Target, the cobalt import ATP-binding protein CbiO from Enterobacteriaceae (possibly one domain of it): MAEDEIARRIDDALTLVDAQHFRRQPIQCLSHGQKKRVAIAGALVLRARYLLLDEPTAGLDPSGRTQMIDIIKRIVAQGNHVVISSHDIDLIYEVSDTVYVLRRGEVLAEGTPGEVFAQRELIEQAGLSQPWLVKLHAELGLPLCKTEAEFFRRMREKGTV
Starting binder, a 71-residue minibinder: MKNPEKYIEELAKINPKAAKIAKLIVDRIEASEKPRDIFIKAGHYEEDDEIIKLVLDSFKKMGFEGLKSSN

Predicted complex (target, then binder):
Amino acid sequence: MAEDEIARRIDDALTLVDAQHFRRQPIQCLSHGQKKRVAIAGALVLRARYLLLDEPTAGLDPSGRTQMIDIIKRIVAQGNHVVISSHDIDLIYEVSDTVYVLRRGEVLAEGTPGEVFAQRELIEQAGLSQPWLVKLHAELGLPLCKTEAEFFRRMREKGTV
Amino acid sequence: MKNPEKYIEELAKINPKAAKIAKLIVDRIEASEKPRDIFIKAGHYEEDDEIIKLVLDSFKKMGFEGLKSSN
Repeated sequence: MAEDEIARRIDDALTLVDAQHFRRQPIQCLSHGQKKRVAIAGALVLRARYLLLDEPTAGLDPSGRTQMIDIIKRIVAQGNHVVISSHDIDLIYEVSDTVYVLRRGEVLAEGTPGEVFAQRELIEQAGLSQPWLVKLHAELGLPLCKTEAEFFRRMREKGTV
Repeated sequence: MKNPEKYIEELAKINPKAAKIAKLIVDRIEASEKPRDIFIKAGHYEEDDEIIKLVLDSFKKMGFEGLKSSN
């Protein structure tokens, strides 16, 4: 029972992070993004309910970043608690339900991504820029969209009807 | 989550600001009906980098698993 169950957990975890194709490769042969996905799979094999992702998109090319975002969304959809530390403002805007912004050790803002990142002066005090979707809303009066796909879908609909 | 009060108290001896932030996040997770909480690091101040590292190290002691940044 234990060996068969462990093997299934490993397969499920590798599949979830899109890593089944390089499961046999030595760690030193993996790209930076592949190493990150293997580390996340390890936590999933342990059935961790409390996950920590420190700078999950740092050092990734655009395709690797997109893949990591999709993996984070799948992990959250499984009902795990996830704490993410990131300087990637557009990542945080897209995947988080609660944001804390720090400045000199104090919580400058707390709330949903839309509530927090709409506060331009507070975000600038923290040395951050607003997510680009928030800027489109704030500067041009366009609809506030959670994702790039939603934004372009709405823009195409204006030209289709 | 393993003994969060113990590790927050230990953290408070090292950095009281980090301990306050760790407590805020732990309290939110323990009160939450939602499975996820997310925070962001302010990138302008090196003090915040150190505080975040200390908070994340405390969470590892509490049994959080996953991805750690090198450095």

All structures here were modelled, and each edit's effect was worked out by comparing interface scores from a structure predictor; nothing was measured.

The site on the target combined exposed strand edges (Y50 to D54, V82 to S86, T98 to R103) with nonpolar helix residues such as A43, I92 and V95, and with charged residues: D97, R103, R104 and E110. In the starting model, the binder's helix 2 laid I21 on the target's L102, I25 on Y100 and I29 on Y50 and H81, while R28 formed a salt bridge with E110. Strand 1 began with R36, salt-bridged to D97. On helix 3, D48 hydrogen-bonded through its side chain to the backbone of R104 and G105. Near the C-terminus, F64 and L67 covered nonpolar surface, and E65 and L67 paired backbone to backbone with the target's strand.

## Step 1: I38V + D48W

I38V, in strand 1, was tried with D48W, in helix 3. The pair came out far behind in the prediction, so the template stayed as it was. I38 had touched the target only lightly; V38 paired through its backbone with V82 and I84 and lay on Y100. W48 kept contact with L102 but lost D48's hydrogen bonds to the backbone of R104 and G105. Losing those polar contacts may have hurt, though the pair cannot isolate it.

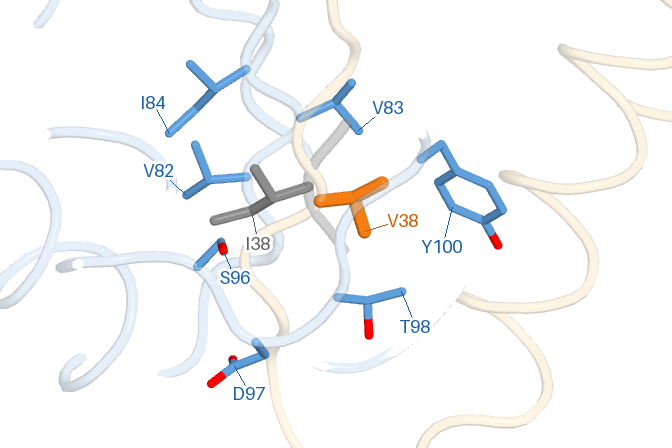
Close-up of I38V, with the old side chain in gray, the new one in orange and target residues including V82, I84 and Y100 in blue. In every panel, a dashed line is a polar contact in that particular model; only those that persist from model to model count as bonds in the text.

## Step 2: I38V + K41T

I38V returned, now beside K41T, further along strand 1. This pair was predicted to bind more tightly, and both edits joined the template. V38 made the same contacts as in step 1. K41 had rested on the target's H87; T41 instead packed on I92 and V101, its side chain hydrogen-bonded to the backbone of S86, and its backbone paired with Y100 and L102. A small side chain, part polar and part nonpolar, probably suited this mixed spot better than a long charged one.

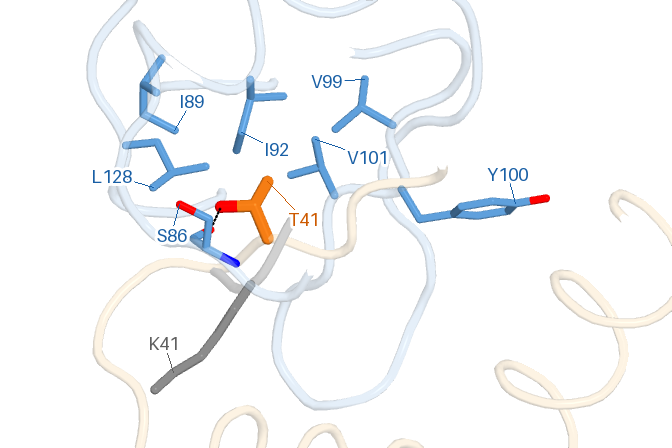
Close-up of K41T beside the target's S86, I92, Y100 and V101.

## Step 3: P35I + D37Y

P35I and D37Y changed the start of the binder's strand 1. The result was about level with the template, which was kept. P35 had packed on G79 and N80; I35 gave that up and made a backbone hydrogen bond to H81. D37 had sat near the target's D97, a like charge. Y37 removed that clash and added contacts with I72, V82 and V95, but lost the side-chain hydrogen bond to the backbone of D97. Gains and losses may have cancelled.

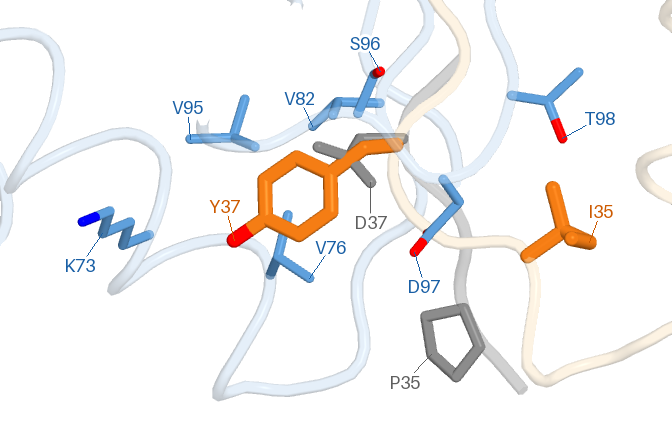
Close-up of P35I and D37Y, with the target's V76, V82, V95 and D97.

## Step 4: A42G + G43E

Both edits, A42G and G43E, fell in the loop after strand 1. Together they came out behind in the prediction and were dropped. G42 kept the backbone hydrogen bond to H87 but lost A42's packing on L102. E43 formed a salt bridge with the target's R103, yet G43's backbone pairing with A126 disappeared. The new charge pair apparently did not repay those losses.

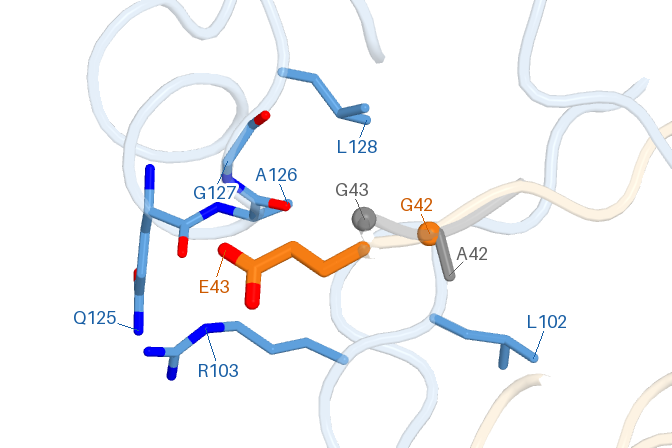
Close-up of A42G and G43E near the target's L102, R103, A126 and G127.

## Step 5: I29Y + K68Y

I29Y sat on helix 2 and K68Y near the C-terminus. The prediction had this pair binding more weakly, so the template was unchanged. Locally, both edits seemed to gain: Y29 reached Y50, H81 and V83 and hydrogen-bonded to the backbone of V82, while Y68 packed on L52. Elsewhere, D37 lost its side-chain hydrogen bond to the backbone of D97, and A42 its backbone bond to H87. The contacts at the edited positions do not explain the result.

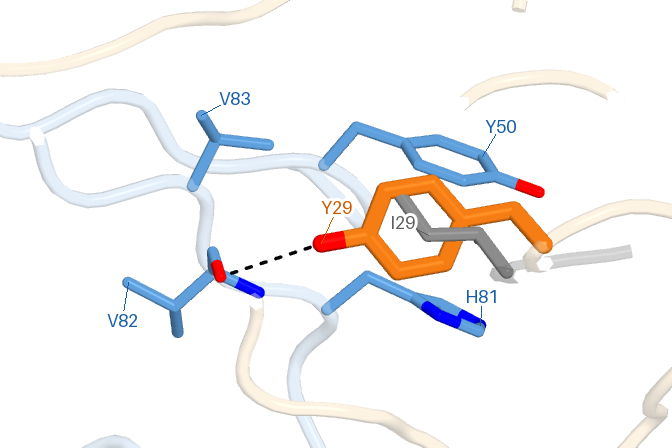
Close-up of I29Y against the target's Y50, H81, V82 and V83.

## Step 6: P35R + G66A

P35R, before strand 1, was paired with G66A, in the C-terminal loop. It came out behind, and neither edit was kept. R35 still packed on G79 and N80, as P35 had, and A66 gained contact with L52. Next to A66, however, L67 lost its backbone pairing with the target's D54 and its packing on P56. That disturbance is one possible cause, but the contacts do not settle it.

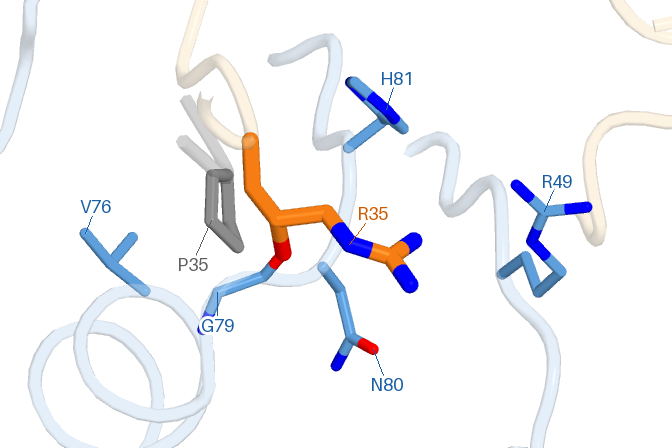
Close-up of P35R beside the target's G79, N80 and H81.

## Step 7: M1L + I40V

M1L changed the binder's first residue and I40V the middle of strand 1. Predicted binding was far weaker, and the template stood. L1 packed on Y50 just as M1 had. I40 had paired through its backbone with I84 and S86 and packed on L102; V40 paired with Y100 instead and packed on I92. The shorter side chain may have given up useful nonpolar contact, but M1L cannot be cleared of blame.

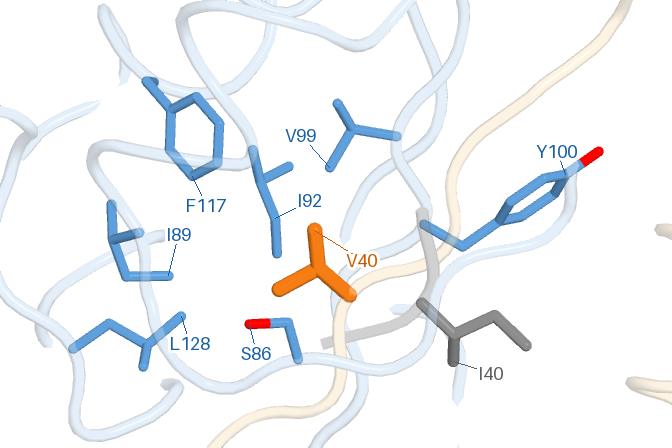
Close-up of I40V with the target's S86, I92 and Y100.

## Step 8: R36K + S69A

R36K, in strand 1, and S69A, near the C-terminus, were tried next. The pair finished about even with the template, which was retained. K36 kept the backbone bonds to H81 and V82 but lost R36's salt bridge with D97. A69 still packed on D54, with a backbone hydrogen bond replacing the side-chain one from S69. Most of the local contact survived, which may be why little changed.

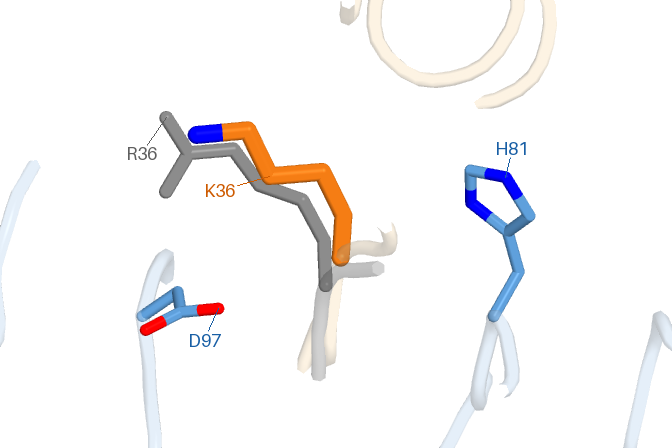
Close-up of R36K at the target's H81 and D97.

## Step 9: M1Y + L24I

M1Y was combined with L24I, on helix 2. This came out far behind in the prediction, and the template did not move. Y1 still packed on the target's Y50, and I24 packed on Y100, which L24 had touched only lightly. R36 lost its backbone bond to H81, and F64 its packing on L52. These changes look too modest to account for so large a drop.

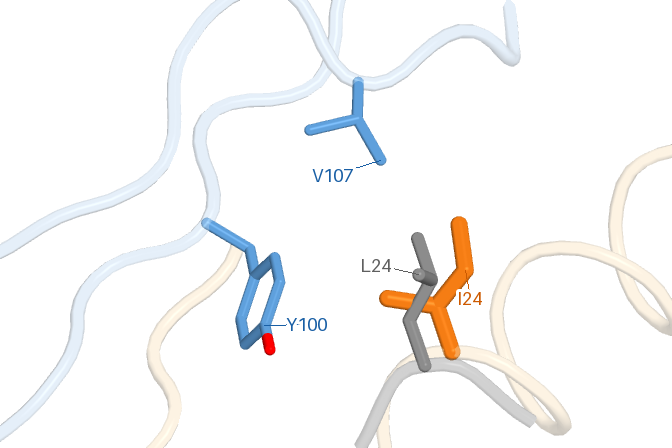
Close-up of L24I with the target's Y100 and V107.

## Step 10: D37T + E65W

D37T, in strand 1, went in with E65W, in the C-terminal loop. Predicted binding was about the same, so the template carried on. T37 removed the like charge near D97 and hydrogen-bonded to D97 and to the backbone of V95 and D97. W65 spread over A39, I40, A43 and L51 while keeping E65's backbone pairing with Y50 and L52. L67 lost the same D54 and P56 contacts as in step 6, here without a clear predicted cost.

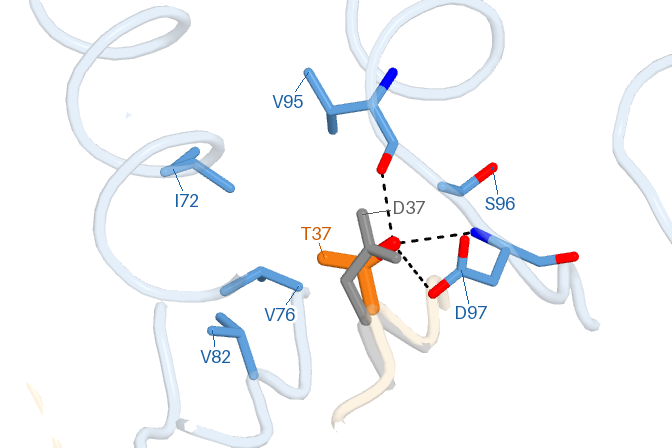
Close-up of D37T among the target's V76, V95, S96 and D97.

## Step 11: T41M + L67S

T41M, in strand 1, was tested with L67S, near the C-terminus. The pair was predicted to bind more weakly and was set aside. M41 lost the side-chain hydrogen bond to the backbone of S86 and the packing on I92 and V101. S67 lost L67's contacts with K36, L53 and P56 and its backbone pairing with L52 and D54, touching only A39. Serine was probably too small and polar to replace leucine there, though either edit could have done the harm.

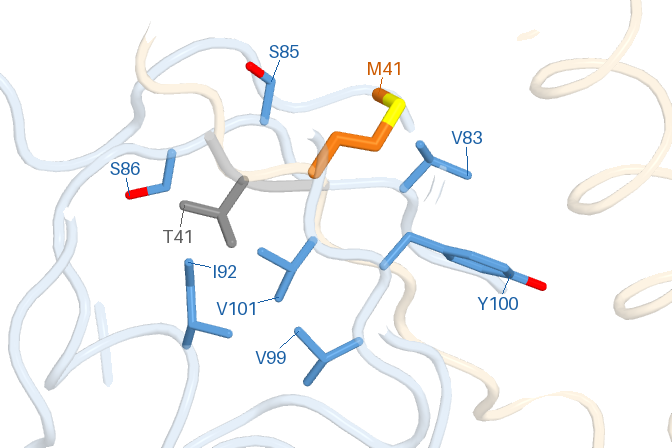
Close-up of T41M beside the target's S86, I92, Y100 and V101.

## Step 12: I29E + G43A

I29E, on helix 2, was joined by G43A, in the loop after strand 1. It came out behind, leaving the template in place. E29 swapped I29's packing on H81 for a hydrogen bond to it. A43 packed on G127 but, like E43 in step 4, lost the backbone pairing with A126. That repeated loss may matter, but the edits were not separated.

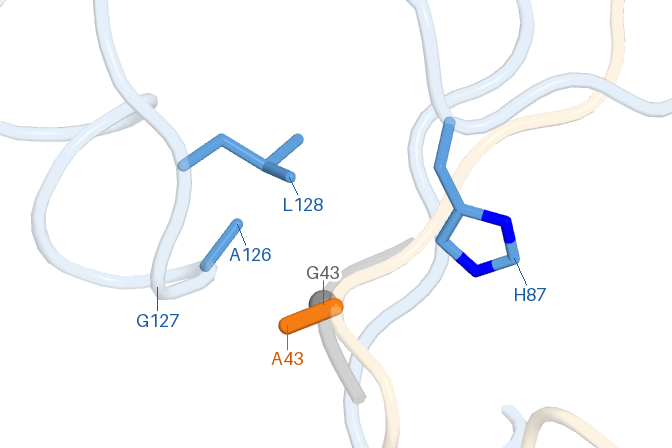
Close-up of G43A by the target's H87, A126 and G127.

## Step 13: R36T + F39A

Both edits, R36T and F39A, lay in strand 1. Together they came out ahead in the prediction and entered the template alongside V38 and T41. T36 replaced the salt bridge to D97 with a hydrogen bond and kept the backbone pairing with V82. F39 had packed on several residues, including I84, S86, I92 and V95; A39 touched only I92 and V99 but still paired with T98 and Y100. Less bulk may have suited the strand, though the contacts alone do not show why.

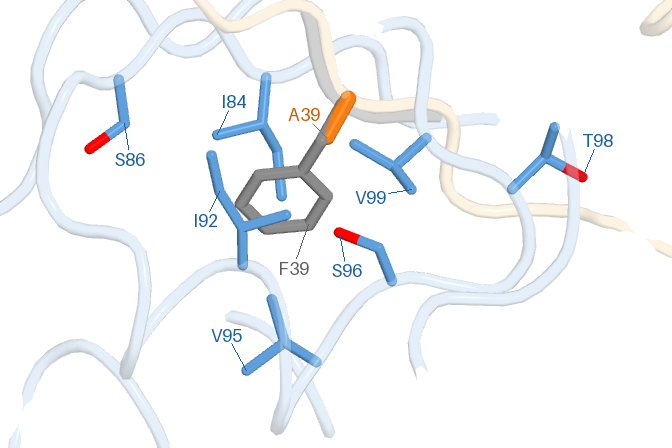
Close-up of F39A with the target's I84, I92, V95 and V99.

## Step 14: L24K + S70H

L24K, on helix 2, was tried with S70H, near the C-terminus. The outcome was about level, and the template held. K24 stayed on Y100, added V107 and formed a salt bridge with E110. Because R28 already bridged E110, the extra charge may have been redundant. Neither S70 nor H70 had a steady contact with the target.

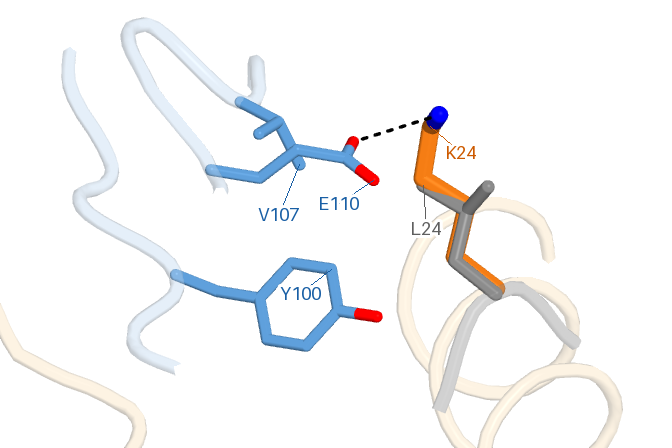
Close-up of L24K with the target's Y100, V107 and E110.

## Step 15: L24K + D48W

L24K came back, this time with D48W. Again there was little predicted difference, and the template remained. K24 made the same contacts as in step 14. W48 lost D48's salt bridge with R103 and its bonds to the backbone of R104 and G105, but packed on S85, S86 and H87 and hydrogen-bonded to H87. Those new contacts, absent in step 1, may have offset the loss.

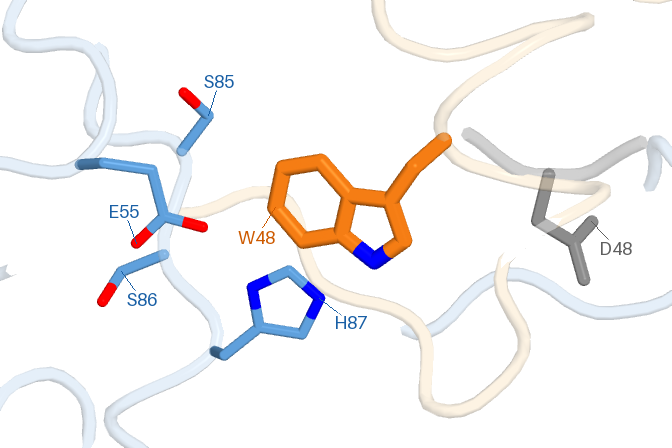
Close-up of D48W, the old binder laid onto the new pose, with the target's S85, S86 and H87.

## Step 16: L24I + E47L

L24I was paired with E47L, on helix 3. It matched the template closely and was not carried forward. I24 kept the packing on Y100, and L47 lay on R104 as E47 had. Similar contacts fit the similar result, and they suggest E47's charge added little.

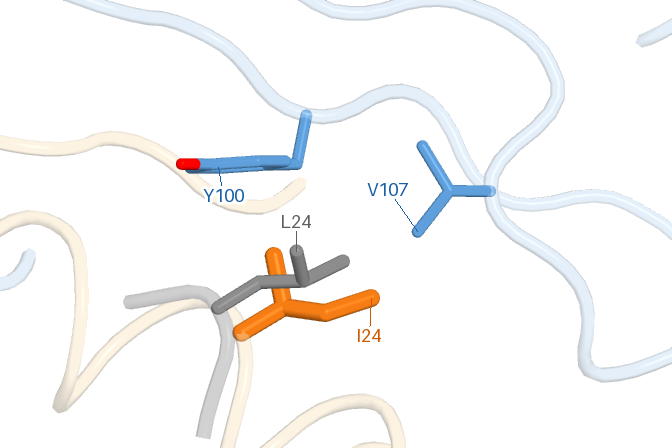
Close-up of L24I against the target's Y100 and V107.

## Step 17: I52V + L56I

I52V and L56I both trimmed or reshaped nonpolar side chains on helix 3. The prediction barely moved, and the template was kept. V52 touched L102 more lightly than I52 had. I56 held L52 and S85 but lost D54, and F59 lost V83. The surface stayed nonpolar, which may explain the small effect.

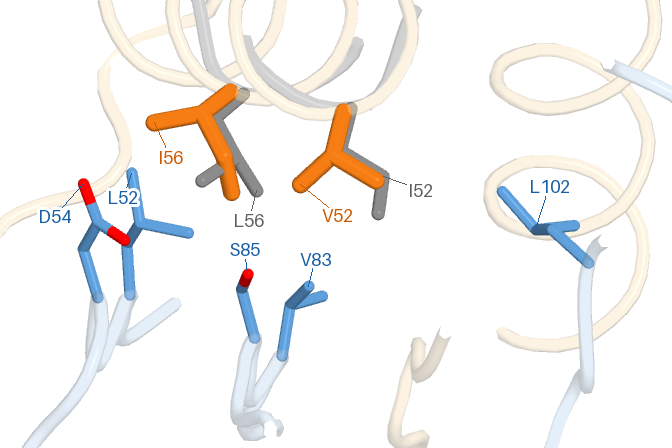
Close-up of I52V and L56I with the target's L52, D54, S85 and L102.

## What this target wants from a binder

The overall best was the template from step 13, carrying R36T, I38V, F39A and K41T. It was predicted to bind far more tightly than the start.

Final binder: MKNPEKYIEELAKINPKAAKIAKLIVDRIEASEKPTDVAITAGHYEEDDEIIKLVLDSFKKMGFEGLKSSN

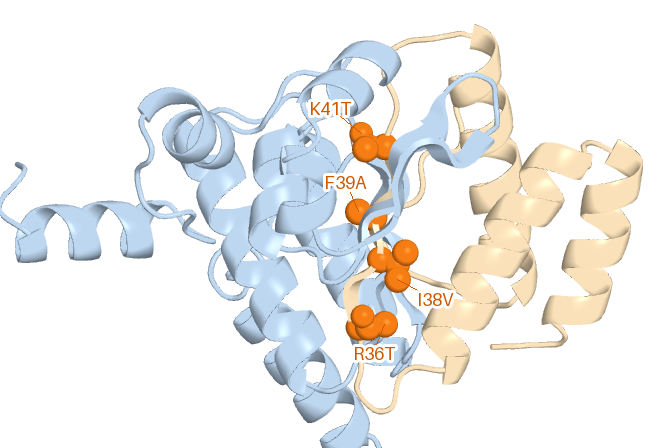
The whole final complex, with the target pale blue, the binder pale orange and the side chains that differ from the start as orange spheres.

The predictions favored a binder strand pairing with the target's V82 to S86 and T98 to L102, with compact side chains: T36, V38, A39 and T41. These were gained in pairs, so their separate shares are unknown. At position 37, D, T and Y scored alike. I40 was best left alone, since V40 appeared only in a pair that fell far behind.

G43 appeared to need to stay small: both E and A lost its backbone pairing with A126 in pairs that came out behind. I29 favored a nonpolar side chain, as Y and E each fell behind in company. Position 24 took L or K, and I in one of two pairs. M1 was safest untouched, as L and Y both featured in large drops.

On helix 3, positions 52 and 56 needed only to stay nonpolar. D48 suited the target's R103 and the nearby backbone; W was far behind once and level once. Near the C-terminus, L67 favored a large nonpolar side chain, while position 65 accepted W.

The predictions advised against bulk or charge at 43, polar replacement at 67, and trusting a new contact by itself: several edits gained one and still came out behind.